The target is DNA polymerase beta from Chromatiaceae, possibly a single domain of it.

Target sequence: MQPTADNTRPPFDFSKLKARWAREQAETSAESSRLRDQVSREVPPILRRYGVGRAYLFGSIAEGRAHARSDVDLLVMDVPAAIYWDLRHDLEQALGRPLDLLTQDDDPVLVGKIIARGELIDGPHP

Starting antibody Fv, with each chain numbered sequentially: VH: EVQLQESGAELVRPGTSVKMSCKAAGYTFTSYLMGWVKQRPGHGLEWIGDIYPSTGGTNYNEKFKGKATLTADTSSSTAYMQLSSLTSEDSALYYCARNSLGPRSGFSYWGQGTLVTVSA VL: DIVMTQSPASLSASVGETVTITCRASENVMNYLTWYQQKQGKSPQLLVYNTDNLAEGVPSRFSGSGSGTQFSLKINSLQPEDFGSYYCQHGYKLPFTFGTGTKLEIK

Here is the predicted structure of the unmutated complex.
């Protein structure tokens, strides 16, 4: 966009705004990739130790929208209620951040949506 | 219909123990955690702990470790709580309450409460 | 332990009014916030689970909202049967804790 000869003030320069948005998107994408990689590396061995079923990543990390304070959102199937808190503790310790851990015992509509659209990170593909 | 029927009121002496029961009906007893909650005037509601009947696995509020012991008998669909070394601070209304479907979140069904009165 | 603080501690209102009760958690409990109603001499009853899901049989004039550390229970068009005590409770981590309670009284 070019200023005109009659303009005594320069036009608003959107290039700085565009540059900031691009930097923010790149940072979010990089953070999401880093967290996704951490989850894929650290979560499956813990799940296998507990003998639980398939696991799905969902939420901001799976969608590429994570920021530094984002929680990890996991759905893990076949988790007995008796081991839930031990499993969550070990996962949170390994990930070093808050975890929202859903299981087959959560709202079946939400569980179904996560299975359909979430990122499988442990267990056989459907 | 889900029902939790608790045992009757107890009048007991300090230093003794009491064991109360919670008989479950209308659902698969072994599929849900059974929680226990204390209520006293002026102290509100306090979570004591829970038990998973199929395994006998328990979680206790640290405040009640050594005070409360949770057990379950799957053959009679009955959960039990024993309180030991009773003091006047243990005088309260005690509820059994079934968790919702999973280990988190609230209690979908409550018993009618067992009143424990500790009196010299 | 997570401290759950309700306000107001008591509230007087007339039938037909709309009231809001709040619950504050000392730590982030995500959406694992439950509301109970307890009428005089009765056990608590589940009203709302996971912040905004109405329990079976609960009238639509009840609604929950919030997230993290700040939560509200709203009762539209109060009915005579709505008077009693209300408690919030978090289910995010052990130990579970209950709010301090709100007594809703008829004006």
């Amino acid at each position: 966009m070019q200023p005109t000869a009659d303009n005594t003030r320069p036009p608003f320069d959107f290039s700085k705004l565009k540059a900031r948005w691009a930097r923010e998107q790149a940072e979010t994408s990089a953070e999401s990739s880093r967290l996704r990689d951490q989850v894929s590396r650290e979560v499956p061995p813990i799940l296998r130790r507990y003998g639980v079923g398939r696991a799905y990543l969902f939420g901001s990390i799976a969608e590429g929208r994570a920021h530094a304070r984002s929680d990890v959102d996991l759905l893990v199937m076949d988790v007995p209620a008796a081991i839930y808190w031990d499993l969550r503790h070990d996962l949170e310790q390994a990930l070093g951040r808050p975890l929202d851990l859903l299981t087959q015992d959560d709202d079946p509509v939400l569980v179904g949506k996560i299975i359909a659209r979430g990122e499988l990170i442990d267990g056989p593909h459907p | 219909e889900v029902q939790l029927q608790e045992s009757g009121a107890e009048l007991v002496r300090p230093g003794t123990s009491v064991k109360m029961s919670c008989k479950a009906a209308g659902y698969t007893f072994t599929s849900y955690l059974m929680g226990w909650v204390k209520q006293r005037p002026g102290h509100g509601l306090e979570w004591i702990g829970d038990i998973y009947p199929s395994t006998g696995g328990t979680n206790y509020n640290e405040k009640f470790k050594g005070k409360a012991t949770l057990t379950a008998d799957t053959s009679s669909s009955t959960a039990y709580m024993q309180l030991s070394s009773l003091t006047s601070e243990d005088s309260a209304l005690y509820y059994c309450a079934r968790n919702s479907l999973g280990p988190r979140s609230g209690f979908s069904y409550w018993g009618q409460g067992t009143l424990v009165t500790v009196s010299a | 332990d997570i401290v759950m603080t309700q306000s107001p501690a008591s509230l007087s209102a007339s039938v037909g009014e709309t009231v809001t009760i709040t619950c504050r958690a000392s730590e982030n409990v995500m959406n694992y916030l439950t509301w109970y109603q307890q009428k005089q001499g009765k056990s608590p009853q589940l009203l709302v689970y996971n912040t905004d899901n109405l329990a079976e049989g609960v009238p639509s004039r009840f609604s929950g909202s919030g997230s993290g550390t700040q939560f509200s229970l709203k009762i539209n068009s109060l009915q005579p049967e709505d008077f009693g005590s209300y408690y919030c409770q978090h289910g995010y981590k052990l130990p579970f804790t209950f709010g301090t309670g709100t007594k809703l009284e008829i004006k």

All structures and outcomes here are computed predictions, and no binding has been measured.

## Heavy-chain L101H, light-chain M30V

If heavy-chain L101H and light-chain M30V are made together, is binding expected to suffer?

Result: No, it is predicted to hold steady, so the starting design remains the incumbent, the best so far. In CDR-H3, L101 packs on target D105, whereas histidine only grazes D105 and D106. In CDR-L1, M30 lies against target D71 and D100, which the shorter valine does not reliably reach. Heavy-chain R104 gains a salt bridge to target D100, perhaps offsetting these losses.

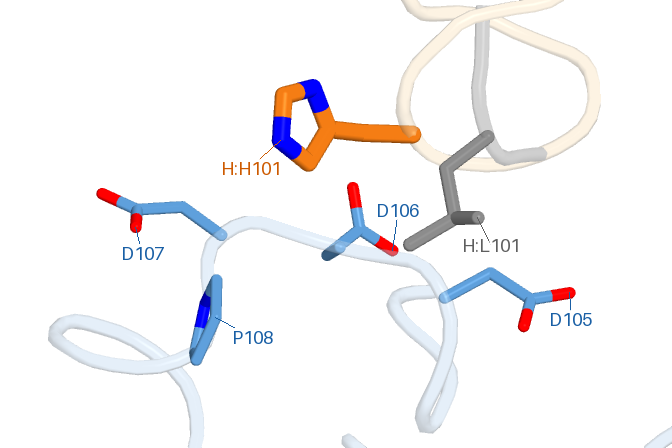
Heavy-chain L101H near target D105 and D106, with the old side chain gray, the new one orange and target residues blue. Each close-up shows one of several predicted models, with close polar atoms joined by dashes; a bond that most other predictions lack is treated as absent in the text.

## Light-chain K93P

Where does light-chain K93P stand relative to the incumbent?

Result: Far behind in predicted binding, with no reliable placement on the target. K93 only brushes target W85 and R88, so its contacts do not explain the loss. Proline restricts the backbone and may distort CDR-L3, where the neighboring Y92 and L94 both engage the target.

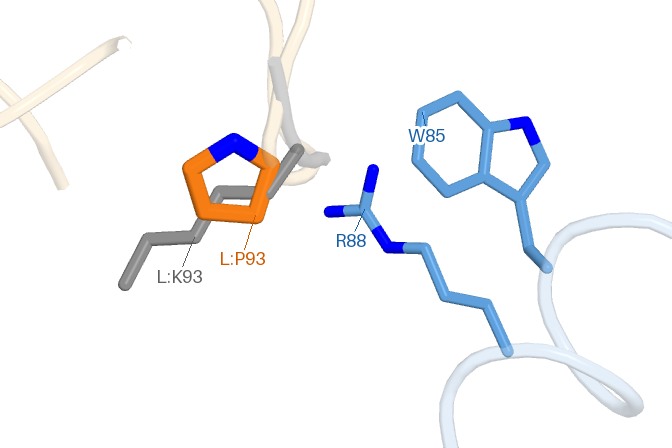
Light-chain K93P laid onto the earlier design's pose, with target W85 and R88.

## Heavy-chain L33Y, light-chain L94V

Does combining heavy-chain L33Y with light-chain L94V give a stronger binder, a weaker one or no change?

Result: A much weaker predicted binder, whose binding mode is uncertain. In the incumbent, L33 of CDR-H1 rests on target A81, and L94 of CDR-L3 on target W85, both in a helix. Tyrosine may crowd one spot and valine underfill the other, but this variant cannot separate the effects.

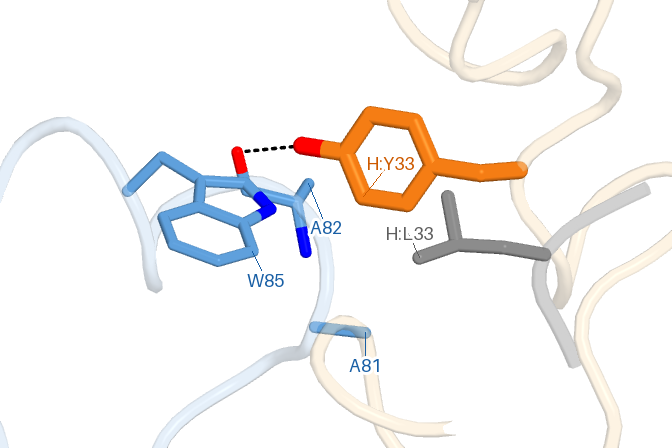
Heavy-chain L33Y with target A81, A82 and W85.

## Heavy-chain R104E

Could heavy-chain R104E weaken the interaction?

Result: Yes, it is predicted to weaken it greatly, leaving no dependable model of the complex. R104, in CDR-H3, packs on target Y84 and W85, hydrogen-bonds to Y84 and the target L101 backbone, and forms a salt bridge with target D106. Glutamate is shorter, cannot donate those hydrogen bonds and would probably repel the aspartate.

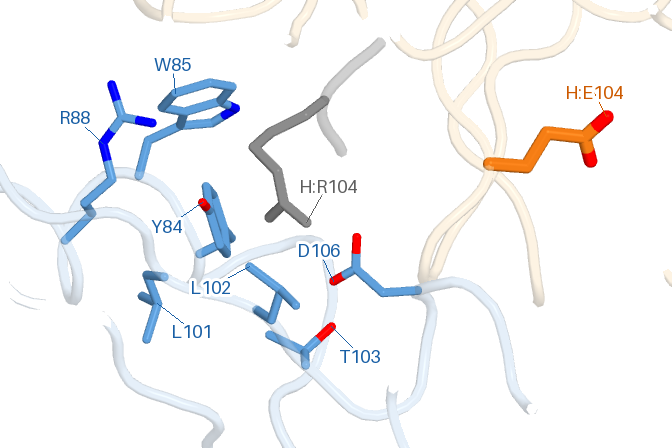
Heavy-chain R104E laid onto the earlier design's pose, with target Y84, W85, L101 and D106.

## Light-chain L94W

Does light-chain L94W strengthen or weaken the modelled complex?

Result: It weakens it severely, and the antibody finds no convincing position. Leucine packs on target W85, as do heavy-chain P103 and light-chain F96. A tryptophan is plausibly too bulky for this shared space.

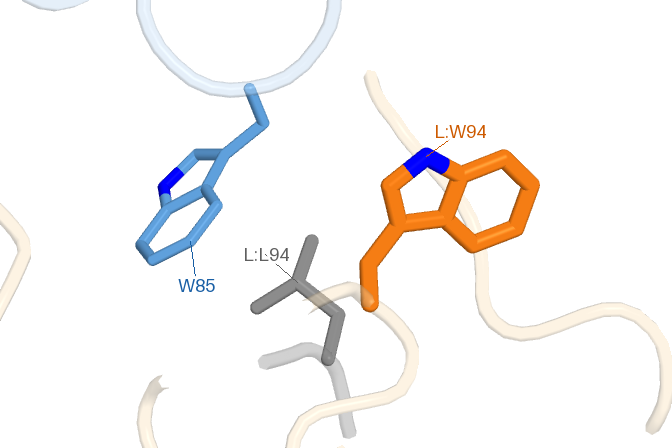
Light-chain L94W with target W85.

## Heavy-chain G102E

Relative to the incumbent, is heavy-chain G102E a tighter or a looser binder?

Result: Far looser by prediction, with no trustworthy docked structure. G102 makes only glancing contact with target D105. Glutamate would bring negative charge toward this acidic loop, and CDR-H3 may also need glycine's backbone freedom.

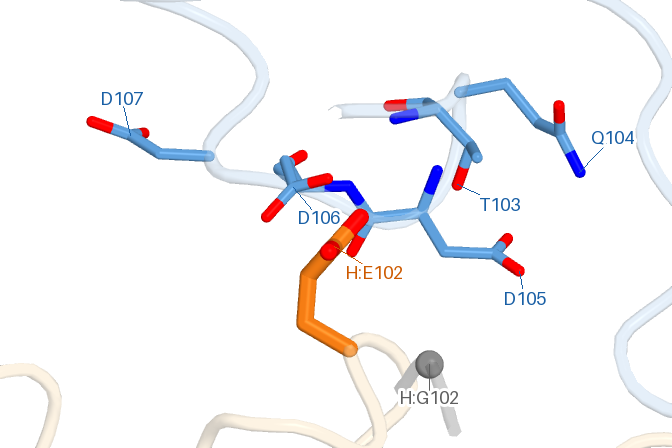
Heavy-chain G102E laid onto the earlier design's pose, with target T103 through D107.

## Light-chain M30R

Would binding suffer with light-chain M30R?

Result: No, predicted binding improves, and this variant becomes the incumbent. Methionine merely packs against target D71 and D100, while arginine forms a salt bridge with D71. A long, positive side chain appears to suit this acidic patch better than methionine or the valine tried earlier.

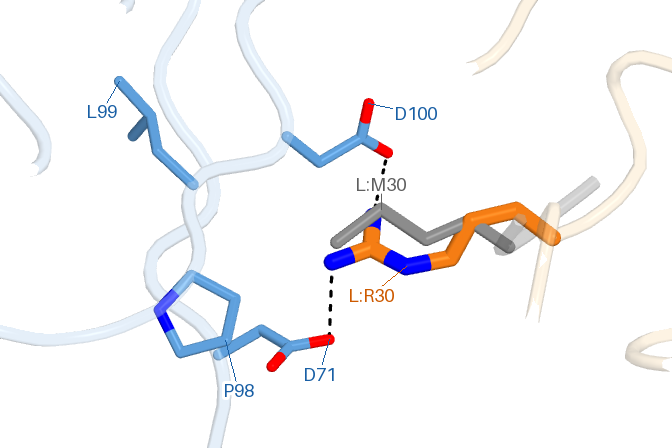
Light-chain M30R with target D71, P98, L99 and D100.

## Light-chain Y92Q

How does light-chain Y92Q compare with the incumbent?

Result: It moves ahead in predicted binding and is carried forward with M30R. Both tyrosine and glutamine hydrogen-bond to target R88 through their backbone, so that contact does not explain the gain. Removing the ring may let CDR-L1 settle: light-chain Y32 now packs on target D100, and light-chain R30 hydrogen-bonds to the target L99 backbone, though it also nears the like-charged R88.

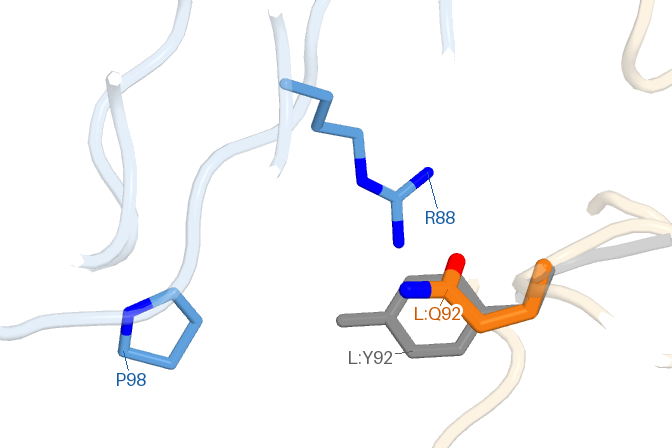
Light-chain Y92Q with target R88 and P98.

## Heavy-chain Y52I and R104L

Is the variant with heavy-chain Y52I and R104L stronger, weaker or unchanged?

Result: Much weaker in predicted binding, and its placement is unresolved. Y52, in CDR-H2, covers target A81 and A82 with a broad ring that isoleucine lacks. Leucine cannot supply the hydrogen bonds or salt bridge of R104. That loss is a likely contributor, given R104E, but neither mutation is isolated here.

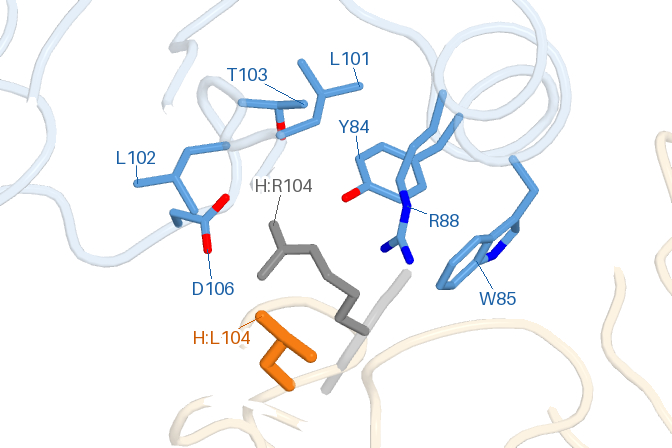
Heavy-chain R104L laid onto the earlier design's pose, with target Y84, W85, L101 and D106.

## Heavy-chain Y52T, light-chain Y32F

Could heavy-chain Y52T together with light-chain Y32F loosen the antibody's hold?

Result: Yes, predicted binding falls sharply. Threonine packs on target A82 and hydrogen-bonds to its backbone, but gives up tyrosine's contact with A81. In CDR-L1, phenylalanine lacks the hydroxyl that bonds to target D100, and only skims D106. Heavy-chain P103 also loses target W85, and light-chain R30 its bond to target L99. Either mutation, or both, could be responsible.

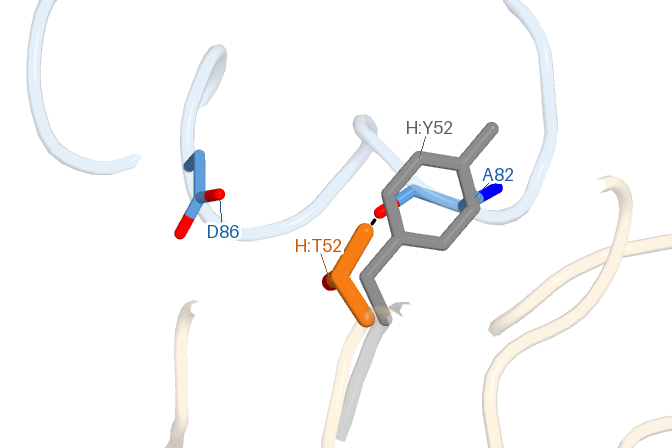
Heavy-chain Y52T with target A82 and D86, the old binder laid onto the new pose.

## Heavy-chain L33W

Is heavy-chain L33W expected to strengthen or weaken the complex?

Result: To weaken it considerably. Tryptophan trades leucine's packing on target A81 for a hydrogen bond to the A81 backbone and packing on A82, while light-chain R30 loses its bond to target L99. The new contacts look favorable and do not explain the drop. As with L33Y, a large ring may disturb the fit against the helix.

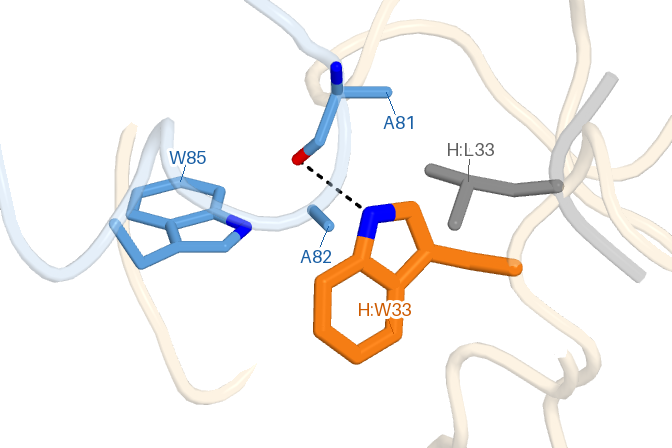
Heavy-chain L33W with target A81, A82 and W85.

## Heavy-chain L33A, light-chain G91S

Does the variant with heavy-chain L33A and light-chain G91S bind more tightly or more loosely?

Result: More tightly in the prediction, so both mutations join the incumbent. Alanine gives up leucine's contact with target A81, and serine in CDR-L3, like glycine, scarcely meets target W85. Elsewhere, the heavy-chain R104 salt bridge moves from target D106 to D100, and light-chain Y32 hydrogen-bonds to D106. Light-chain R30 loses its bond to target L99 but draws away from the positive R88. This rearrangement may underlie the gain, though neither mutation can be credited alone.

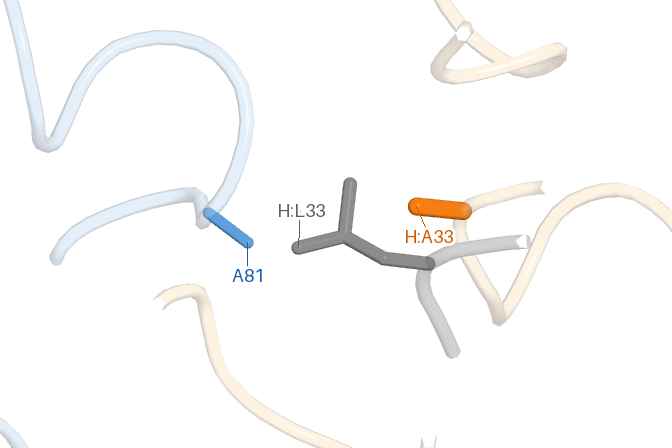
Heavy-chain L33A with target A81.

## Light-chain L94V

If light-chain L94V is made on its own, does binding suffer?

Result: Yes, it is predicted to suffer badly. Valine still packs on target W85, and light-chain Y32 switches its hydrogen bond from target D106 to D100, which hardly accounts for so large a loss. With tryptophan also faring poorly, leucine's size and shape seem to matter. L94V could also explain the earlier result with heavy-chain L33Y.

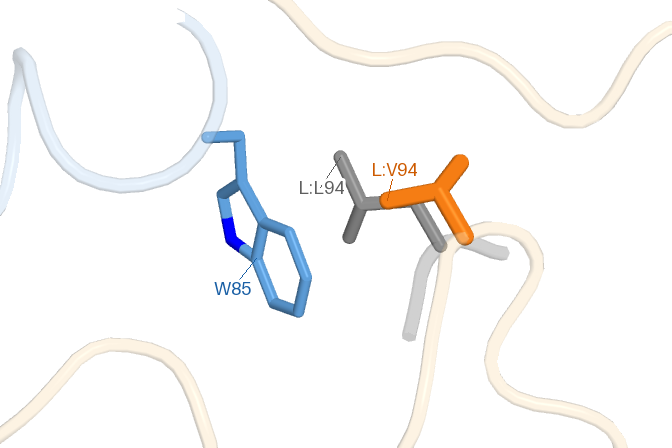
Light-chain L94V with target W85.

## Heavy-chain P103W

Where does heavy-chain P103W place against the incumbent?

Result: A long way behind in computed binding. Tryptophan keeps proline's packing on target Y84 and W85 and adds A81. However, heavy-chain R104 loses W85 and shifts its salt bridge from target D100 to D106, while light-chain Y32 moves the opposite way and light-chain R30 nears target R88 again. The bulky ring probably displaces its neighbor, and proline's rigidity may help shape CDR-H3.

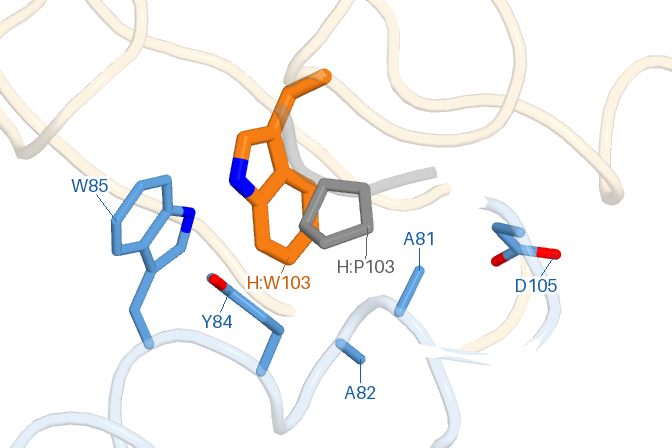
Heavy-chain P103W with target A81, A82, Y84, W85 and D105.

## Heavy-chain R104Y

Does heavy-chain R104Y count as a stronger binder, a weaker one or no change?

Result: A far weaker predicted binder, and the antibody shifts on the target. Tyrosine keeps the hydrogen bond to the target L101 backbone but loses arginine's contacts with Y84, W85 and D100. Heavy-chain L101 now rests on target A81, and light-chain R30 stops packing on D100. Like glutamate and leucine, tyrosine lacks the combination of reach and positive charge this site seems to need.

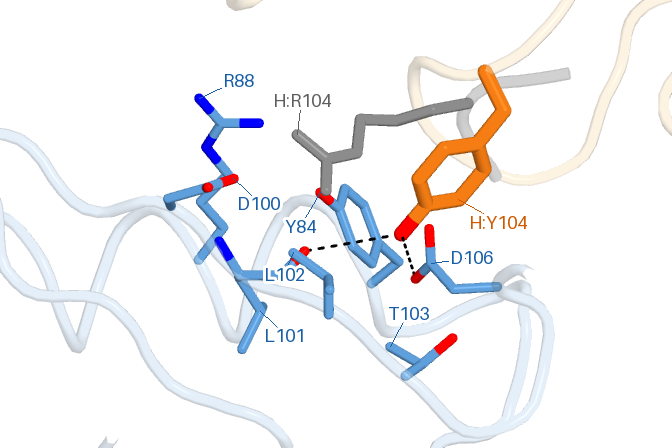
Heavy-chain R104Y with target Y84, R88, D100, L101 and D106.

## What the target wants

The best design carries heavy-chain L33A and light-chain M30R, G91S and Y92Q. It is predicted to bind far better than the start, with a confidently modelled interface.

Final sequence: VH: EVQLQESGAELVRPGTSVKMSCKAAGYTFTSYAMGWVKQRPGHGLEWIGDIYPSTGGTNYNEKFKGKATLTADTSSSTAYMQLSSLTSEDSALYYCARNSLGPRSGFSYWGQGTLVTVSA VL: DIVMTQSPASLSASVGETVTITCRASENVRNYLTWYQQKQGKSPQLLVYNTDNLAEGVPSRFSGSGSGTQFSLKINSLQPEDFGSYYCQHSQKLPFTFGTGTKLEIK

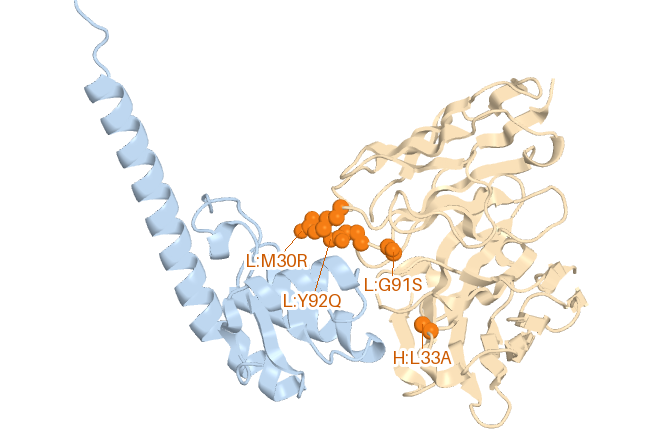
The final complex, with the target pale blue, the binder pale orange and side chains that differ from the start as orange spheres.

The predictions favor closely fitted packing on the target helix. Heavy-chain Y52 covers A81 and A82, heavy-chain P103 meets Y84 and W85, and light-chain L94 and F96 also press on W85. Y52 is changed only alongside other mutations and F96 is untested, so the case for those side chains is less direct.

Toward the target's aspartates, the predictions favor positive charges and hydrogen-bond donors. Heavy-chain R104 links the helix to D100 and L101 on the target strand, light-chain R30 pairs with D71 and D100, and light-chain Y32 bonds to D106. Light-chain position 92 holds target R88 through its backbone and does better as glutamine than tyrosine. Alanine at heavy-chain 33 and serine at light-chain 91 are supported as a pair.

The predictions disfavor replacing heavy-chain R104, placing glutamate at heavy-chain 102 or proline at light-chain 93, and shrinking light-chain L94 to valine. They also disfavor tryptophan at heavy-chain 33, heavy-chain 103 or light-chain 94, even where it adds contacts.